# Mutating a minibinder against a sea star PDZ protein

The target was a PDZ domain-containing protein from Asteroidea.

Target sequence: MEECENDPRTRTLDVTLQGGAPWGFSVKGGSEHRCPLTIARIEPGGKASQSGALQVDDIILSINSVECEAHTEAIQLVKGSPDTLQLIIQRFVGPSVHLSGC

Starting minibinder: GPPPPEEYLAGPYEVDGKTVFLAKKDTDDNGIYDRYLVSINGKDLEVKESDKDEVIVEYENTLYLIPVSKEAIKKNLIKLIPIKKQ

The predicted pose of the binder on its target:
Amino acid sequence: MEECENDPRTRTLDVTLQGGAPWGFSVKGGSEHRCPLTIARIEPGGKASQSGALQVDDIILSINSVECEAHTEAIQLVKGSPDTLQLIIQRFVGPSVHLSGC
Amino acid sequence: GPPPPEEYLAGPYEVDGKTVFLAKKDTDDNGIYDRYLVSINGKDLEVKESDKDEVIVEYENTLYLIPVSKEAIKKNLIKLIPIKKQ
Repeated sequence: MEECENDPRTRTLDVTLQGGAPWGFSVKGGSEHRCPLTIARIEPGGKASQSGALQVDDIILSINSVECEAHTEAIQLVKGSPDTLQLIIQRFVGPSVHLSGC
Repeated sequence: GPPPPEEYLAGPYEVDGKTVFLAKKDTDDNGIYDRYLVSINGKDLEVKESDKDEVIVEYENTLYLIPVSKEAIKKNLIKLIPIKKQ
């Protein structure tokens, strides 16, 4: 059975947060857990919330131009980002579909 | 198997000439962060005591209390407060 990764109901978005930590979101999953690395929560009033550019269940594809799938790798990349944080994310934009973590 | 961890990233910060990194984890998927990752100047530290508002770590033979409450993080009140060993 073949898996198709190019779903026409997804979009790839470039998100940049400014102003230094805290960035105001949490991450969940990753390749260690055999599931996508995703945005789990967005802190009300935080930088991610204020930007409006991230959503829960966005799949993280890269951080600061480094492709990453592992949870621990994502943590290390964010840890190295004191002033700006750039994310490439994949977002479902089709009809109501709930994407669960693992 | 255990649920995948959720981790909120609250660092890095520059505090008293040191780089401090904090992360909060929800290890049992109940919506409540229950563990911390702390490093100072790139060194991961054993968390001696923790709750939702404070952690205690030892760095270079000094115990530090670090506020980690939601308000402390949101207001950028991350400090390294030296305390006496018992």

All structures here were computed, so every effect on binding is a prediction rather than a measurement.

## The binder's first strand

The first design carried the mutation E7I, which was expected to enhance affinity. In the binder's first strand, E7 had paired its backbone with target V27, hydrogen-bonded to target H71 and rested against target I75. Isoleucine kept the backbone pairing and gave up the bond to H71, packing against both H71 and I75 on the target's helix. That patch seemed to suit a branched hydrocarbon better than a charged group. Elsewhere, binder L9 gained contact with target F25, and binder Y33 formed a hydrogen bond to target R41. This design became the parent, the best so far and the basis for further mutations.

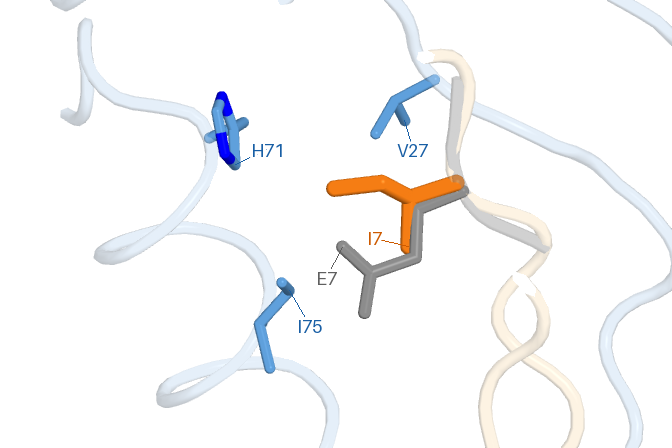
E7I, with the old side chain in gray, the new one in orange and target V27, H71 and I75 in blue. In every panel, a dashed line is a polar contact in that particular model; the text follows the consensus of the predictions, so the two can differ.

At the same position, I7L was expected to reduce affinity relative to the parent. Leucine preserved the backbone bond and the helix contacts, and even packed against target V27, but binder L9 lost its contacts with target F25 and I75. Leucine branches farther from the backbone than isoleucine, and that shape may have fitted less well beside L9. The parent kept I7.

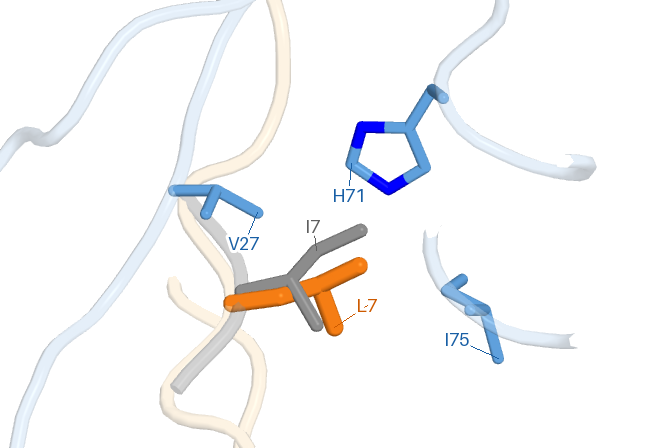
I7L beside target V27, H71 and I75.

Farther along the strand, P12F was expected to reduce affinity sharply. Proline had lain against target K79, S81 and P82, where a helix gives way to a loop. With phenylalanine, the binder could not be placed reliably, leaving no new contacts to interpret. The large ring may simply have lacked room.

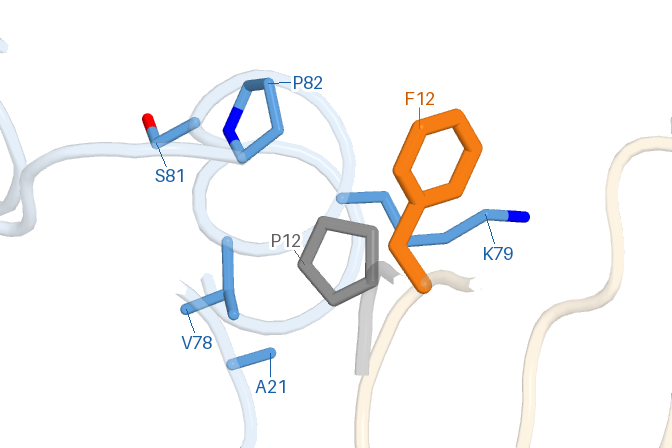
P12F among target A21, V78, K79, S81 and P82.

Y8F was expected to leave affinity about unchanged. Like tyrosine, phenylalanine lay along target G24, F25 and S26, and it also reached target E43. The ring apparently did the useful work without its hydroxyl. With no clear gain, the parent retained Y8.

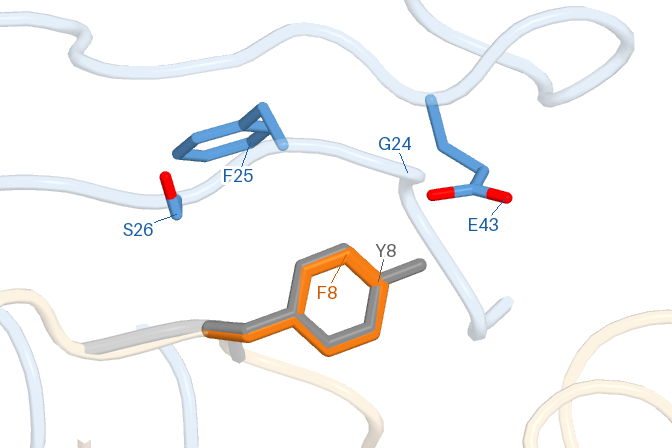
Y8F with target G24, F25, S26 and E43.

The charge reversal E6K was expected to reduce affinity greatly. Glutamate had formed a salt bridge with target R41 and a hydrogen bond with target S26, whereas lysine kept only a contact with target A40. Binder Y33 also lost its hydrogen bond to R41, and binder D29 lost its salt bridge to target K28. A positive side chain near these positive target residues probably unsettled the whole polar network, and the mutation was dropped.

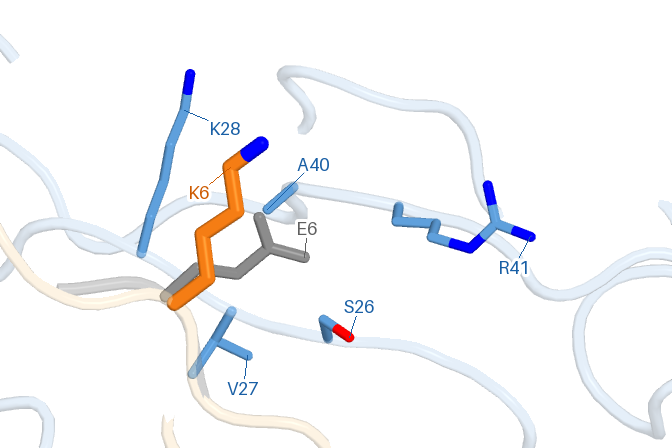
E6K near target S26, K28, A40 and R41.

The next design, P12S, was expected to enhance affinity substantially. Serine stayed against target P82 and made a hydrogen bond to the backbone of target K79, something proline has no donor for. The rest of the strand adjusted too: binder A10 gained a backbone hydrogen bond with target W23, binder Y8 traded packing on target F25 and S26 for a hydrogen bond to target E43, and binder L9 exchanged target I75 for V27.

Taken with P12F, this suggested that removing proline was not enough, and that a small polar replacement let the strand settle against the target. E7I/P12S became the parent.

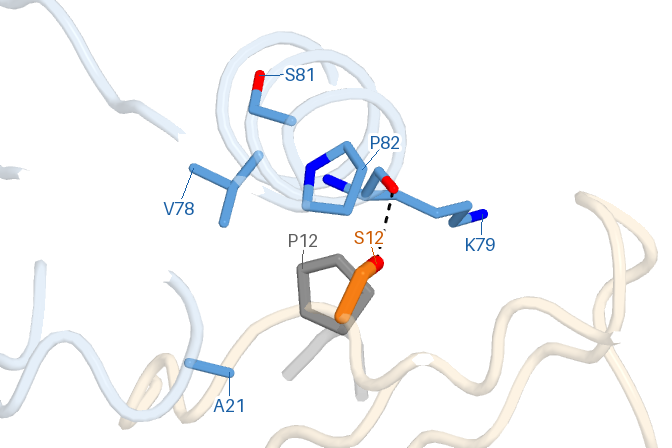
P12S among target A21, V78, K79, S81 and P82.

## Along the target's loops

In the binder's helix, K74S was expected to make little difference to affinity. Lysine had only grazed target P22, E43 and P44, and serine kept just a glancing contact with P22. There was apparently little to lose by shortening this side chain, and the parent stayed as it was.

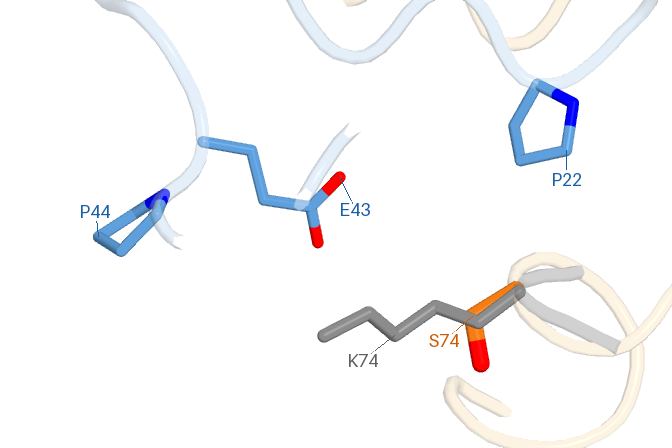
K74S opposite target P22, E43 and P44.

Predicted affinity also held steady with E14I, in the first strand. Glutamate and isoleucine each merely brushed target P82. The same substitution had helped at binder position 7, but here the hydrocarbon seemed to have almost no target surface to cover. It was not carried forward.

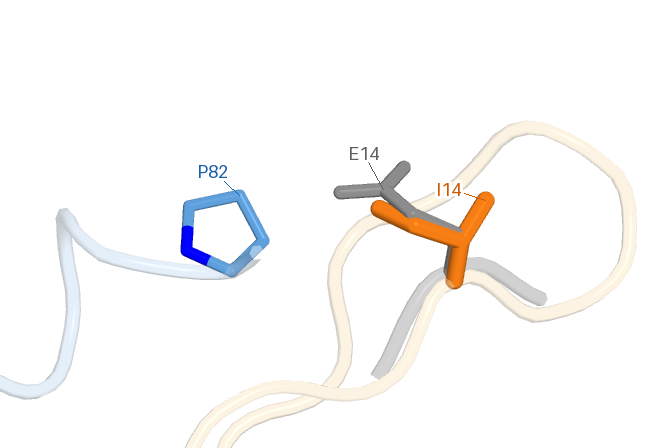
E14I near target P82.

Back in the binder's helix, K74R was expected to leave affinity much the same. Arginine made real contacts where lysine had hardly reached, including a salt bridge with target E43 and a hydrogen bond to the backbone of target P44. At an exposed edge, such bonds may only repay the cost of displacing water and ordering a long side chain. K74 remained.

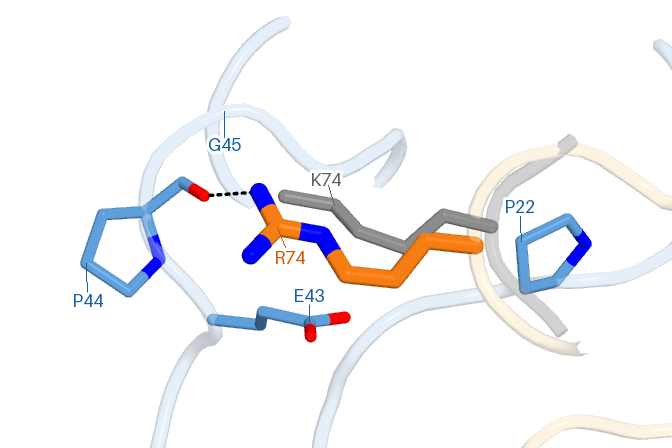
K74R with target P22, E43, P44 and G45.

## Where the strands pair

Y8F was tried again, now on the parent containing S12, and again no real change in affinity was expected. This time, removing the hydroxyl cost a hydrogen bond to target E43. The ring still touched target G24 and E43 and added F25, while binder L9 gained a backbone bond with target G24 and lost contact with target V27. Either these changes balanced or the hydroxyl's bond was worth little. Y8 stayed.

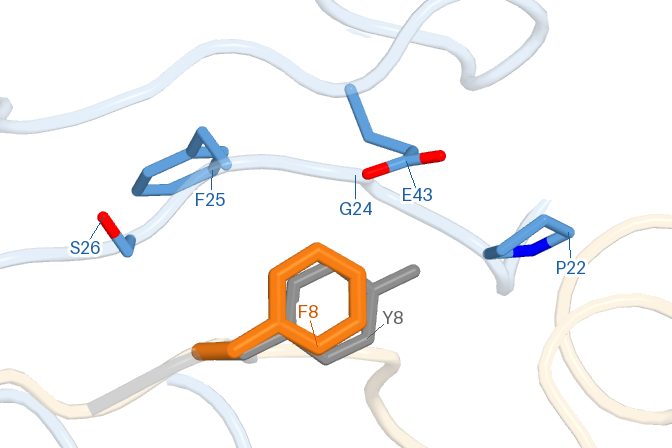
Y8F alongside target P22, G24, F25, S26 and E43.

A10G was expected to reduce affinity by a wide margin. The contacts did not explain this, since glycine kept the backbone hydrogen bond with target W23 and other binder residues even gained packing. One possibility is that glycine's flexibility made the strand costlier to hold in its bound shape. The parent kept alanine.

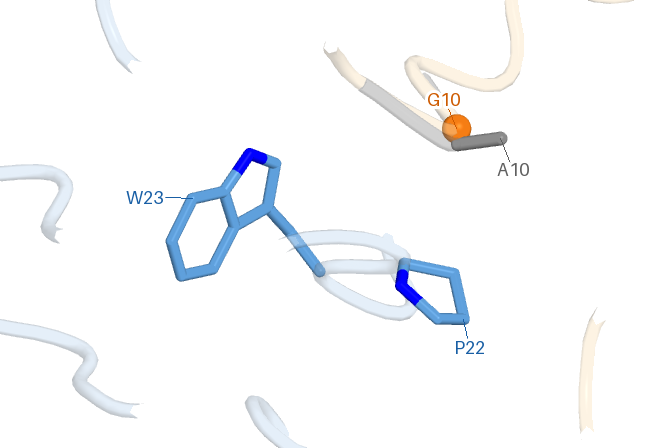
A10G next to target P22 and W23.

## Around the target's helix and strand

On the binder's second strand, F21Y was expected to reduce affinity. Phenylalanine had covered I75, V78 and K79 of the target's helix. Tyrosine kept all of these and added a hydrogen bond to the backbone of I75. That bond may not have made up for pulling a hydroxyl out of water into a largely nonpolar site, and F21 was retained.

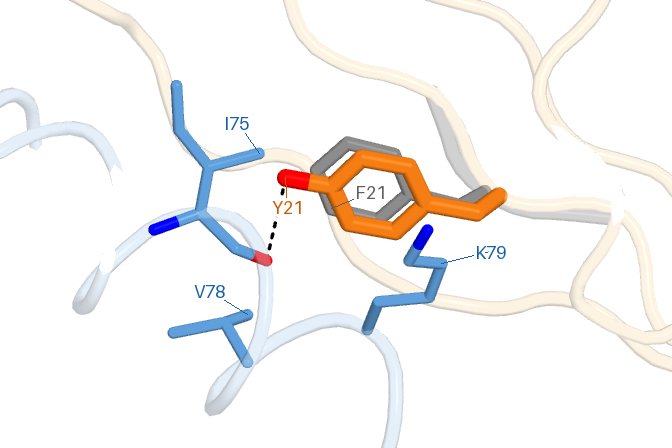
F21Y against target I75, V78 and K79.

The loop mutation G42D was expected to be roughly neutral for affinity. Glycine had scarcely met target K79, while aspartate formed a salt bridge with it. Binder D44 already paired with that lysine in the parent, so another acid may have had little to add. The mutation was not kept.

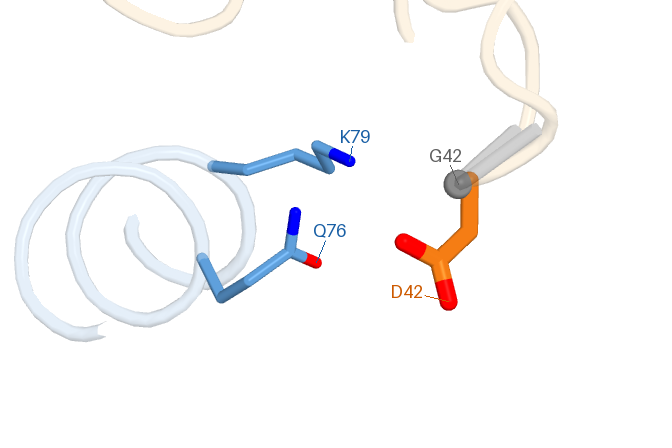
G42D near target Q76 and K79.

With Y8H, in the first strand, affinity was expected to fall. Histidine sat along target G24, F25 and S26 but lost tyrosine's packing and hydrogen bond with target E43. Among other shifts, binder F21 lost contact with target V78. Since phenylalanine had done without the hydrogen bond, the likelier cause was histidine's smaller, more polar ring. The parent was unchanged.

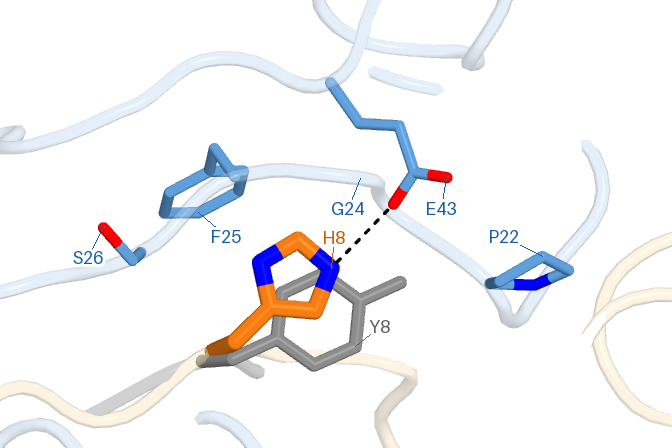
Y8H alongside target P22, G24, F25, S26 and E43.

F21I was expected to reduce affinity severely and was discarded. It removed the aromatic ring that had spanned target I75, V78 and K79, and the resulting complex was too uncertain for its contacts to be read. A shorter, branched side chain plausibly could not cover the same stretch of helix, however hydrophobic it was.

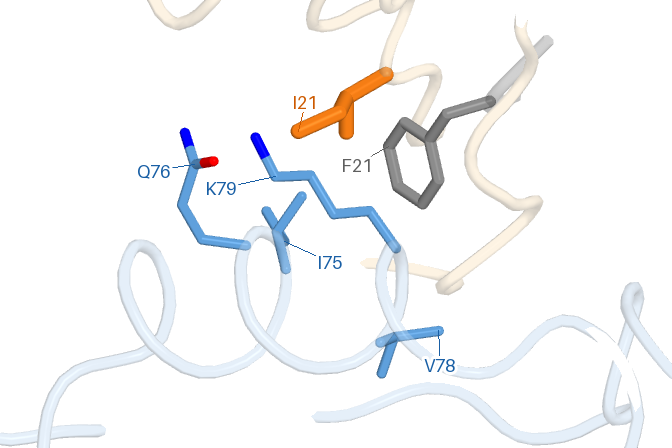
F21I with target I75, Q76, V78 and K79.

On the binder's third strand, L37M left expected affinity about where it was. Methionine packed against target I75, which leucine had only skimmed, but binder F21 lost its contact with target V78. The design seemed to swap one nonpolar contact for another, and L37 stayed in the parent.

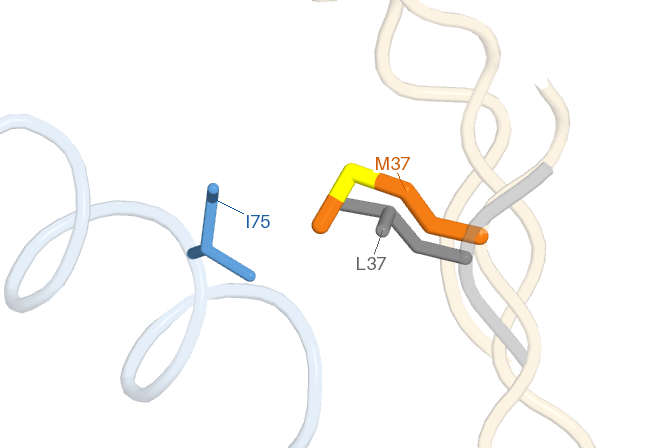
L37M beside target I75.

## The patch around target R41

In a binder loop, Y33E was expected to reduce affinity. Tyrosine had both packed against target R41 and hydrogen-bonded to it. Glutamate could in principle pair with arginine, yet it made no lasting contact with the target. Binder E6 also lost its packing on R41, and the salt bridge from binder D29 to target K28 disappeared. Tyrosine's reach and flat ring probably helped organize this patch in a way that charge alone could not. Y33 was kept.

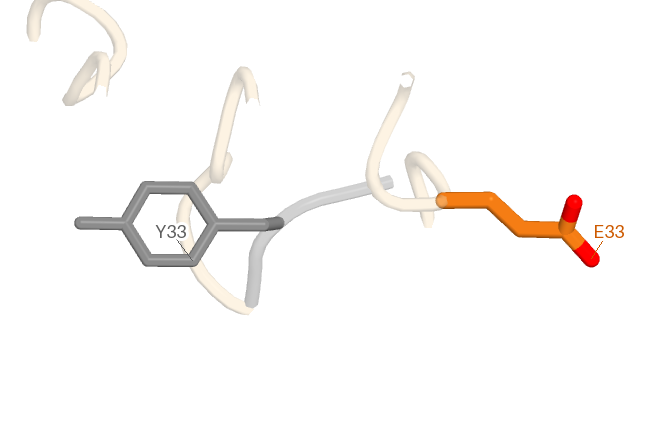
Y33E, with the old binder laid onto the new pose and no target residue near enough to draw.

E6Y was likewise expected to reduce affinity. Tyrosine lay against target K28, A40 and R41, but lacked glutamate's salt bridge to R41 and its hydrogen bond to target S26. Binder Y33 picked up a bond to S26, while binder Y8 lost hold of target E43. The predicted penalty was smaller than for E6K, consistent with a site that preferred a negative side chain to a neutral one and tolerated a positive one least. E6 remained.

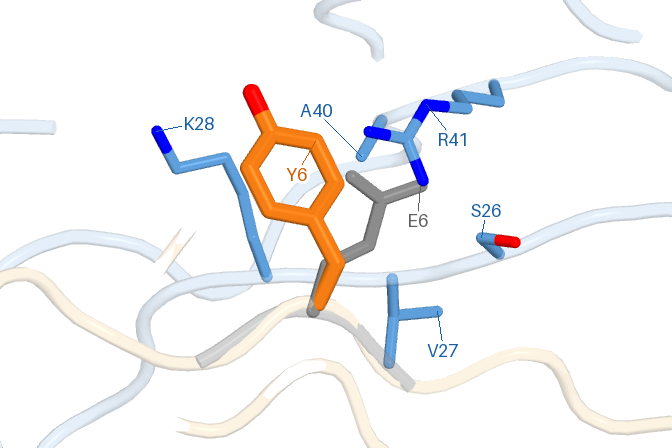
E6Y near target S26, K28, A40 and R41.

## The binder's second strand

F21W was expected to reduce affinity steeply and was not adopted. Tryptophan still touched target I75 and K79 but no longer V78. Although binder Y8 gained some packing, binder L9 lost its backbone hydrogen bond with target F25 and its contacts with target F25 and V27. The larger ring may have crowded the first strand out of its seat.

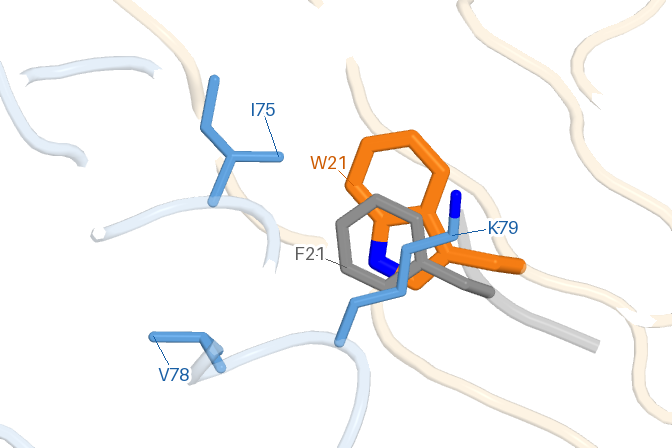
F21W against target I75, V78 and K79.

## The whole interface

The best design overall was E7I/P12S, which was expected to enhance affinity greatly over the starting minibinder.

Final sequence: GPPPPEIYLAGSYEVDGKTVFLAKKDTDDNGIYDRYLVSINGKDLEVKESDKDEVIVEYENTLYLIPVSKEAIKKNLIKLIPIKKQ

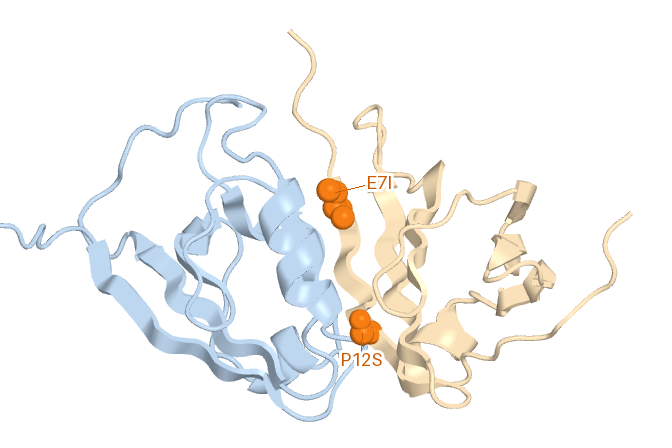
The final complex, with the target in pale blue, the binder in pale orange and the side chains changed by E7I/P12S as orange spheres.

For this target, the predictions favored a binder strand whose backbone paired with target V27, F25 and W23 through positions 7, 9 and 10. Isoleucine suited position 7, against target H71 and I75, better than glutamate or leucine. Position 8 accepted tyrosine or phenylalanine more readily than histidine, and position 10 strongly preferred alanine to glycine. Binder L9, never mutated, lay against target F25, V27 and V78. At position 12, the favored residue was serine, small and able to hydrogen-bond to the backbone of target K79.

On the polar side of that strand, the predictions favored glutamate at binder position 6 and tyrosine at 33, together holding target R41. On the helix side, they favored phenylalanine at binder position 21 over a more polar, smaller or larger substitute.

The predictions argued most strongly against a positive charge at binder position 6, glycine at 10, a bulky ring at 12, and isoleucine or tryptophan at 21. Extra salt bridges at the rim, from binder positions 42 and 74, offered no clear gain in expected affinity.